Student: The target is a DUF1854 domain-containing protein from the FCB group, possibly just one domain of it: MNDKNSLVGDEEILGLDVGAAILQAAQMQIRRTDQDLLAVRIDSQEFDDVSVRRAFPLEAADRYIGFFDSDGNELGILEDPEGLEADSRAALDQQLALTYFLPKITDVTHIGEEFGVVHADVETTSGARQIEIRGIRSSIRVLSRNRALVEDAEGNRYELSDFRLLSKLTREILGL

The starting 68-residue minibinder is: MEKVSDEKIKEYYKAYKAGKLKTLFELIKSPEVFKAFLELIKQFKKAGKKPTPEEFVEAYKEYVKENQ

A model of the two together, with the target as the first chain:
């Protein structure tokens, strides 16, 4: 919107701009930053620290993605990610996985190590689990100062949302 | 498609117009209803029209009837 034209036909301008934009995949470029934030370019505008939300996480997980700027303002709705460039689609999918399909470990109720294999009883947002971790260096990836990804021996992935809250013993066993 | 009351459709449209996308996501529970809602929004935008909530509801009911 041109600033000088805001006084002329305010209702007409507001009428044309009413509601969230319906985004065109072909005009978007999406990437993940080194801080695991989402950077999005829409036409000629750049947005850092964009968050994403599915309208229907269970019923239509791959449709109707809302995009929000760092202040929580709506950037728009992407109806179908199919039209995104491959790199942009991968970035979006990774960010959505961090939000929706990545169970979070909320508590570690038991942990031990035998013969180089870590065995843990964990509470997660998807239920209680017994997991095995083989090769701490290859199975645990630090995402930030307090967040980590954990991959178990079966290939399932979990997030530690704040590993500073874990016991000293647990952190020592996991190398955190 | 599940029937949605006139009052709910007005509520959806008012939330959309106010830029409350998170609220809209919470209000509309059906992907089929959301699809119909967005298609109608796109039709009005393409026509350069800004309907009143009452006009939107009538258009929505016609759209749903046509697409049953």
């Amino acid at each position: 919107m041109n600033d000088k034209n805001s006084l002329v036909g305010d209702e007409e301008i507001l009428g044309l701009d009413v509601g969230a934009a319906i985004l065109q995949a072909a005009q978007m470029q999406i990437r993940r930053t080194d801080q695991d934030l989402l950077a999005v370019r829409i036409d000629s505008q750049e947005f850092d620290d964009v968050s994403v939300r599915r309208a229907f996480p269970l019923e239509a997980a791959d449709r109707y993605i809302g995009f929000f700027d760092s202040d929580g303002n709506e950037l728009g709705i992407l109806e179908d990610p199919e039209g995104l460039e491959a790199d942009s689609r991968a970035a979006l999918d990774q960010q959505l996985a961090l939000t929706y399909f990545l169970p979070k470990i909320t508590d570690v109720t038991h942990i031990g190590e035998e013969f180089g294999v870590v065995h843990a009883d964990v509470e997660t947002t998807s239920g209680a689990r017994q997991i095995e971790i083989r090769g701490i260096r290859s199975s645990i990836r630090v995402l930030s100062r307090n967040r980590a990804l954990v991959e178990d021996a079966e290939g399932n992935r979990y997030e530690l949302s704040d590993f500073r809250l874990l016991s000293k013993l647990t952190r020592e066993i996991l190398g955190l | 498609m599940e029937k949605v009351s006139d009052e709910k459709i007005k509520e959806y449209y008012k939330a959309y117009k106010a830029g409350k996308l998170k609220t809209l996501f919470e209000l509309i529970k059906s992907p089929e209803v959301f699809k119909a809602f967005l298609e109608l929004i796109k039709q009005f935008k393409k026509a350069g029209k800004k309907p009143t909530p009452e006009e939107f509801v009538e258009a929505y009911k016609e759209y749903v009837k046509e697409n049953q």

Where do they meet?

Tutor: The target offers strand residues, including Arg53, Gly66, Phe68 and Ile77, bordered by loops bearing Asp17 to Ala20, Phe56, Tyr64, Glu74 and Glu79. The binder's second helix lies on the strands, while its first and third mainly meet the loops. All structures and binding outcomes here are computed predictions, not measurements. Each round edits the reference, the best design so far.

Student: If Ser30→Lys and Leu38→Lys were made, would predicted binding suffer?

Tutor: Yes, predicted binding suffers greatly, and no reliable pose emerges. Loop residue Ser30 only grazes target Phe56, but Leu38, in the third helix, packs against target Tyr64, Ile77 and Glu79. A charge may fit poorly there, though either edit could be responsible.

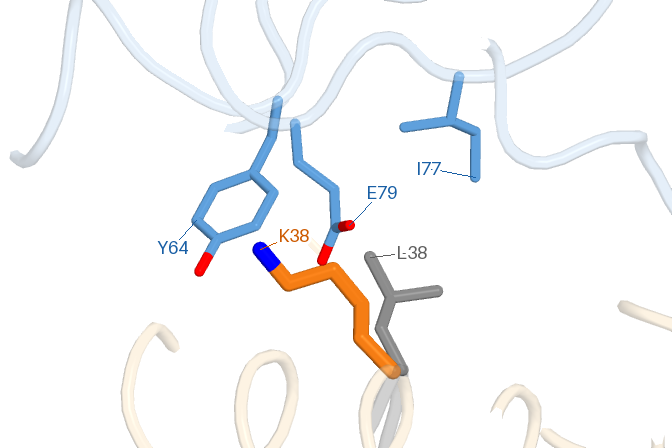
Leu38→Lys overlaid on the earlier pose by target Tyr64, Ile77 and Glu79, with the old side chain gray, the new orange and the target blue. Each close-up shows one of several predicted models, with close polar atoms joined by dashes; some don't hold up in repeat predictions, and the text doesn't count them.

Student: Is the Lys45→Ala variant predicted to bind less well than the reference?

Tutor: No, comparable binding is predicted, and the reference stays. Lys45, in the third helix, hydrogen-bonds to target Ala20's backbone. Alanine makes no lasting contact, so that bond seems dispensable.

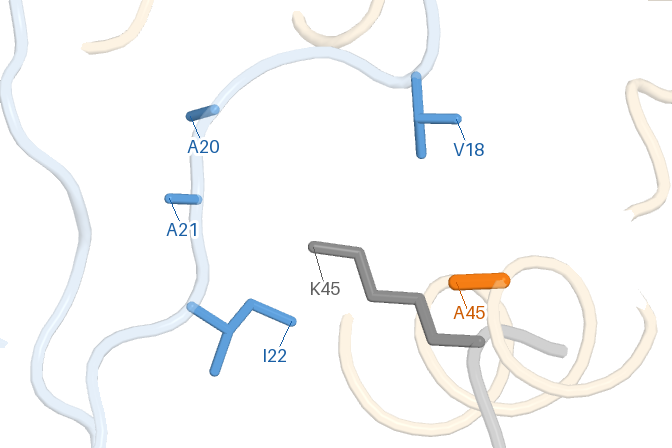
Lys45→Ala beside target Val18, Ala20 and Ile22.

Student: Can you tell me whether Phe25→Arg, Ile28→Met and Ile41→Ala damage the interface?

Tutor: Yes, predicted binding falls sharply, with no dependable pose. Ile28 and Ile41 hardly reach the target, whereas second-helix Phe25 lies on target Arg53, Arg54, Ala55 and Gly66. Swapping that ring for a positive charge near arginines is the likeliest cause, though it isn't isolated.

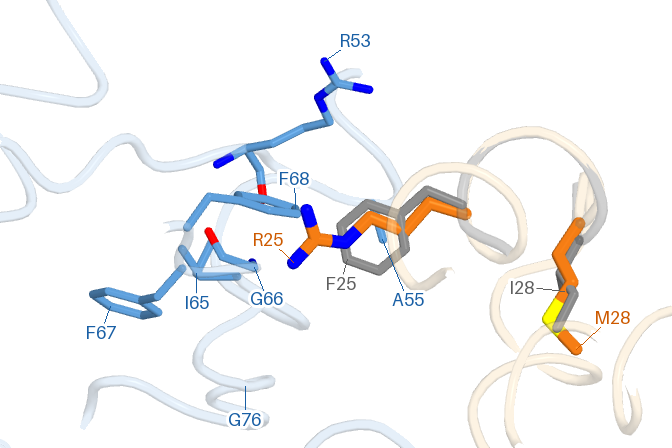
Phe25→Arg and Ile28→Met overlaid on the earlier pose near target Arg53, Ala55 and Phe68.

Student: Might Leu38→Glu with Ile41→Lys be expected to bind more poorly?

Tutor: Yes, much poorer binding is expected, and the pose is uncertain. Both put charges in place of hydrophobic third-helix residues, and Glu38 might also repel target Glu79.

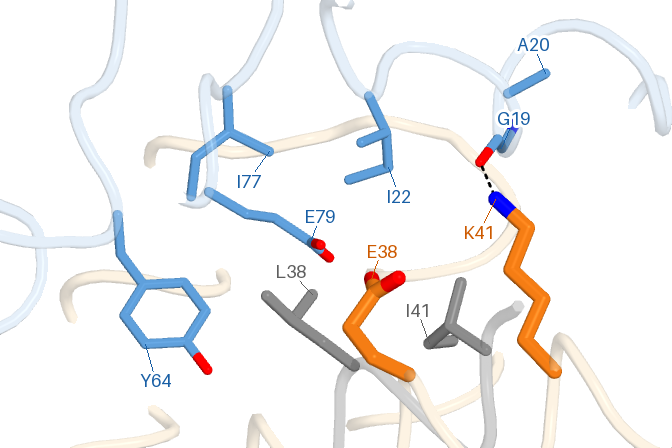
Leu38→Glu and Ile41→Lys near target Ile22, Tyr64 and Glu79.

Student: If the binder's Gly19→Tyr were made, would predicted binding suffer?

Tutor: Yes, in the prediction, which finds no convincing pose. This loop glycine only brushes target Glu74, so contacts don't explain it. Perhaps the turn needs glycine's backbone freedom.

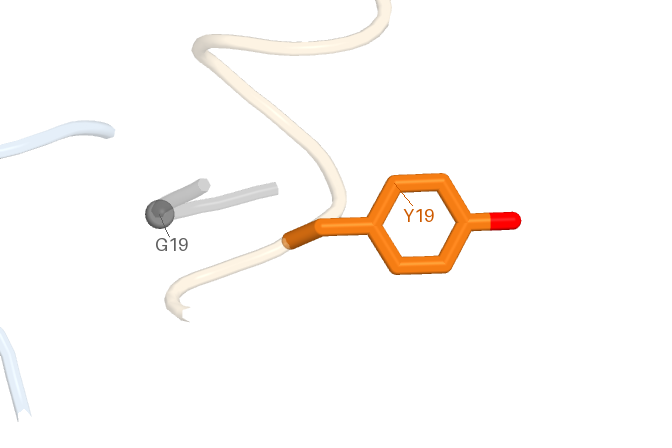
Gly19→Tyr overlaid on the earlier pose, with no target residue near enough to draw.

Student: Is a variant with Tyr16→Ala, Lys22→Pro and Lys29→Ala predicted to bind less well?

Tutor: Yes, weaker binding is predicted, without a settled pose. First-helix Tyr16 packs on target Gly19 and Ala20 and hydrogen-bonds to Ala20's backbone, while Lys22 rests on target Phe68 and Lys29 is peripheral. Losing the ring could matter, as could proline straining the second helix.

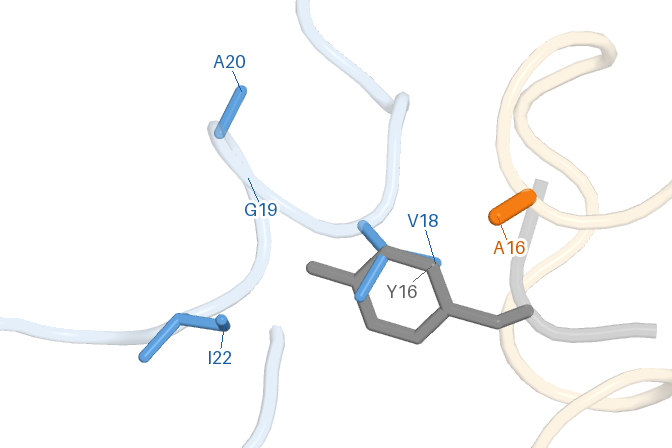
Tyr16→Ala beside target Val18, Gly19 and Ala20.

Student: Do Leu21→Asn and Phe25→Gln damage the interface?

Tutor: Yes, modelled binding weakens and the pose is unresolved. Leu21, in the second helix, nestles against target Ala20, Phe68, Glu74 and Ile77. Polar amides probably cover this largely hydrophobic patch less well than leucine and phenylalanine.

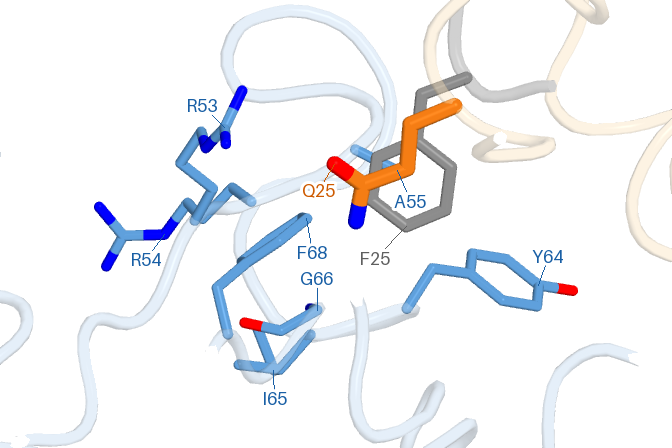
Phe25→Gln near target Arg53, Ala55 and Gly66.

Student: Might the binder's Gly19→Ala with Leu21→Gln be expected to bind more poorly?

Tutor: Yes, far poorer binding is expected, with no trustworthy pose. A restricted turn, a polar group against target Phe68 and Ile77, or both could explain it.

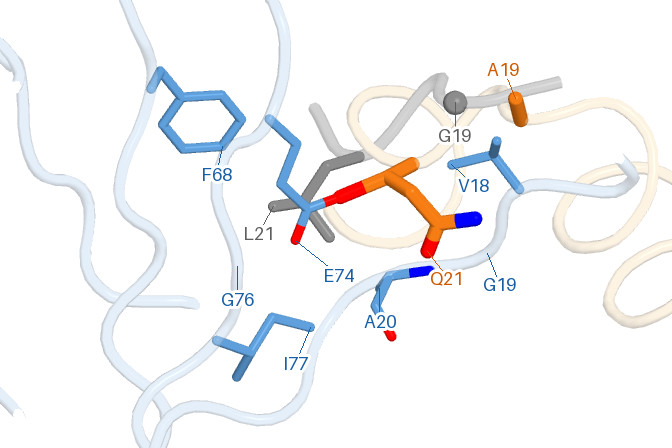
Leu21→Gln and Gly19→Ala near target Ala20, Phe68 and Ile77.

Student: If Ile28→Val and Lys45→Arg were made, would predicted binding suffer?

Tutor: No, predicted binding actually improves, and both enter the reference. Loop residue Val28 packs on target Phe56, which isoleucine only skimmed. Arg45, with more hydrogen-bond donors than lysine, reaches the backbone of target Val18 as well as Ala20. Either could bring the gain.

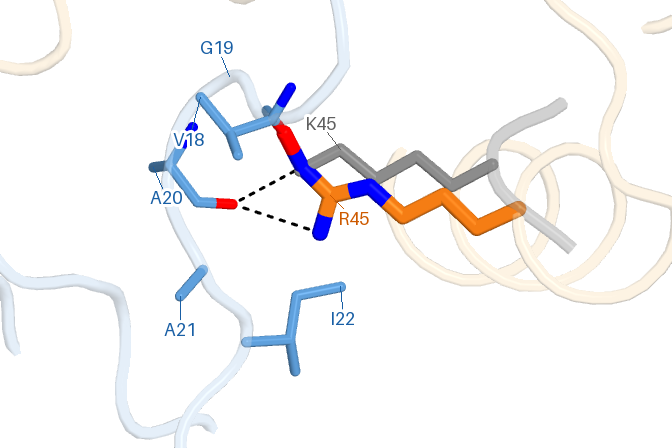
Lys45→Arg beside target Val18, Gly19 and Ala20.

Student: Is a variant with Lys20→Met, Leu21→Phe and Leu38→Arg predicted to bind less well than the reference?

Tutor: Yes, much weaker binding is predicted, with no credible pose. Loop residue Lys20 scarcely meets the target. Phe21 may be too bulky beside target Phe68, and Arg38 again puts charge against target Tyr64, but their effects can't be separated.

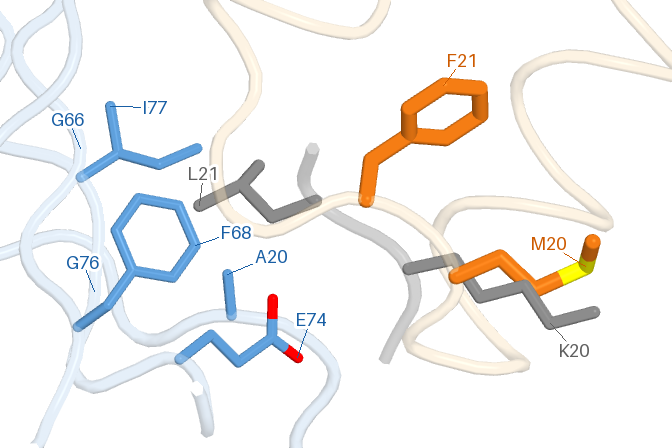
Leu21→Phe and Lys20→Met overlaid on the earlier pose near target Phe68, Glu74 and Ile77.

Student: Can you tell me whether Lys17→Met damages the interface?

Tutor: No, it is predicted to benefit binding, and it joins the reference. This first-helix lysine only grazes target Leu16, while methionine packs on target Asp17 and Val18. An uncharged, flexible chain seems to settle better against that loop.

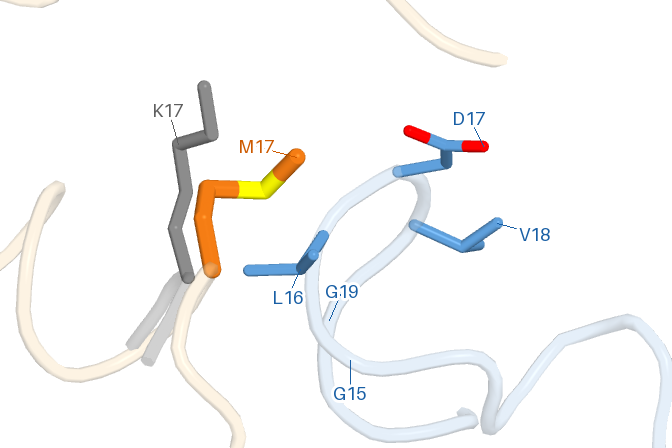
Lys17→Met beside target Leu16, Asp17 and Val18.

Student: Might the Lys50→Glu variant be expected to bind more poorly?

Tutor: Yes, poorer binding is expected. Lys50, in a binder loop, packs on target Asp17 and forms a salt bridge with it. Glutamate keeps no stable contact, presumably because like charges repel.

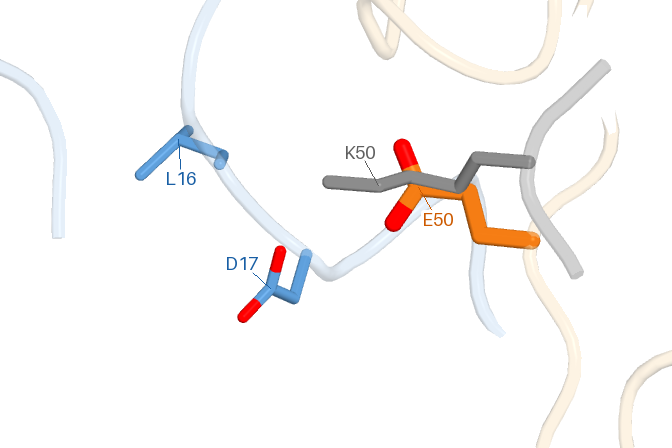
Lys50→Glu near target Leu16 and Asp17.

Student: If Leu21→Ile, Phe34→Met and Lys35→His were made, would predicted binding suffer?

Tutor: No, predicted binding improves, and the reference takes all three. Ile21 keeps leucine's packing partners and adds target Gly76, though it loses a backbone hydrogen bond to target Glu74. In the third helix, Met34 packs on target Phe56 and Tyr64 as phenylalanine did, and His35 stays marginal. Binder Tyr16 and Met17 gain backbone bonds to target Ala20 and Gly19, while Val28 loses its packing. No single edit can be credited.

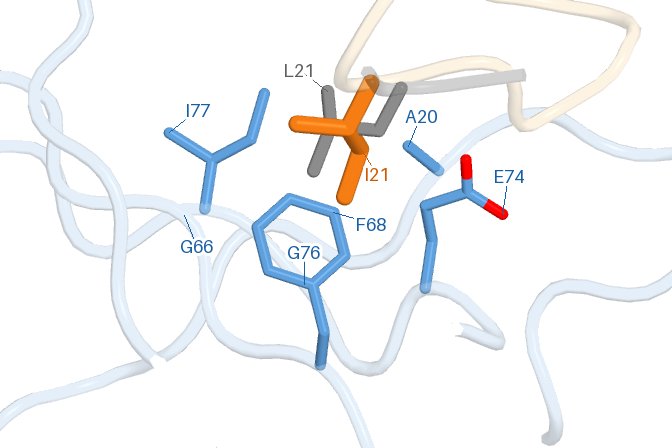
Leu21→Ile among target Ala20, Phe68, Gly76 and Ile77.

Student: Is a variant with Phe25→Ile and Ile41→Gly predicted to bind less well?

Tutor: Yes, far weaker binding is predicted. Phe25 by now spans target Arg53 to Ala55, Ile65, Gly66 and Ile77, while isoleucine reaches only Ala55. The broad ring looks important, although Gly41 loses its faint touch on target Ile22 and may also loosen the helix.

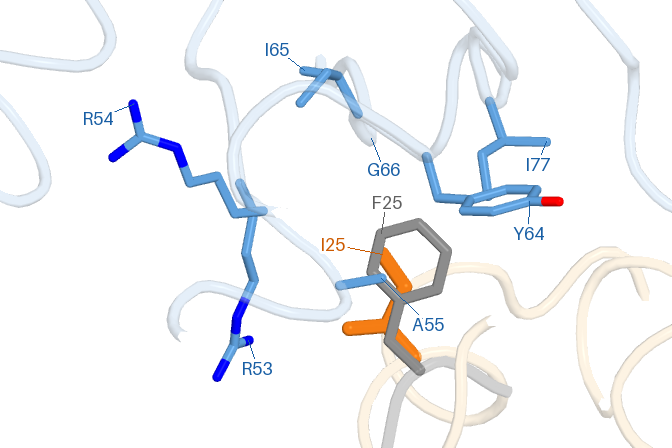
Phe25→Ile near target Arg53, Ala55, Gly66 and Ile77.

Student: Does Ile21→Met damage the interface?

Tutor: Yes, modelled binding suffers. Methionine gains target Gly66 and the backbone bond to Glu74, but leaves target Ala20, and binder Tyr16 loses its backbone-to-backbone bond there. A compact, branched side chain may fit better.

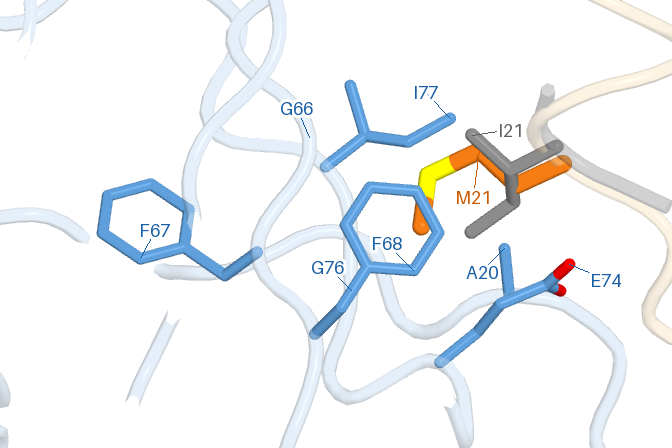
Ile21→Met among target Ala20, Gly66, Phe68 and Glu74.

Student: Might the Lys42→Glu variant be expected to bind more poorly?

Tutor: Yes, poorer binding is expected. Third-helix Lys42 packs on target Ile22 and forms a salt bridge with target Glu79. Glutamate loses both, probably pushed away by the like charge.

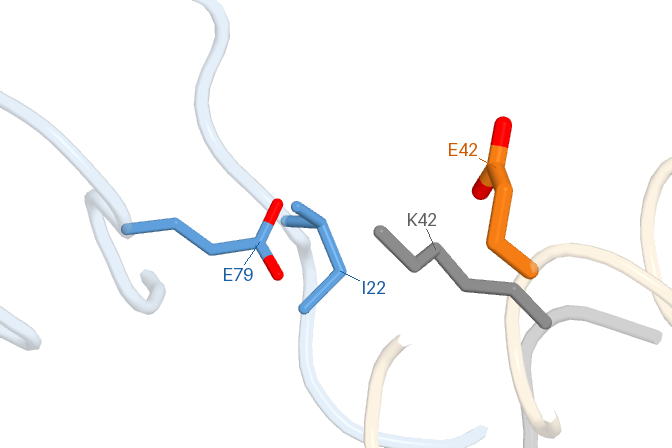
Lys42→Glu near target Ile22 and Glu79.

Student: Which design comes out best overall?

Tutor: The one carrying Lys17→Met, Leu21→Ile, Ile28→Val, Phe34→Met, Lys35→His and Lys45→Arg. It has a confidently modelled interface and is predicted to bind far better than the start: MEKVSDEKIKEYYKAYMAGKIKTLFELVKSPEVMHAFLELIKQFRKAGKKPTPEEFVEAYKEYVKENQ

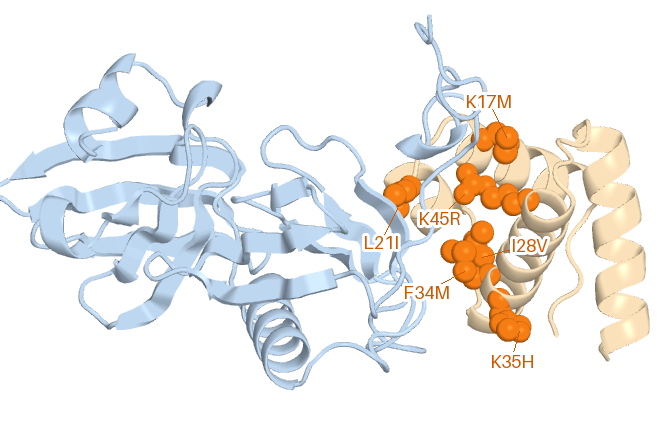
The final complex, with the target pale blue, the binder pale orange and side chains changed from the start as orange spheres.

Student: So what does this target want from a binder?

Tutor: The predictions favor a hydrophobic center, with isoleucine at binder position 21 against target Phe68 and Ile77, and phenylalanine at 25 across the strands. Leu38 and Met34 cover target Tyr64, and Met34 and Pro31 meet Phe56. Binder Tyr16 and Met17 hold the target's loop from Val18 to Ala20, with Arg45 bonding to its backbone. At the rim, the predictions favor lysines at 42 and 50, facing target Glu79 and Asp17.

They argue against acids at those two rim positions, methionine at 21 and replacing the binder's Gly19. Polar or charged residues at 21, 25 or 38, phenylalanine at 21 and isoleucine at 25 also look risky, though each appears only alongside other edits.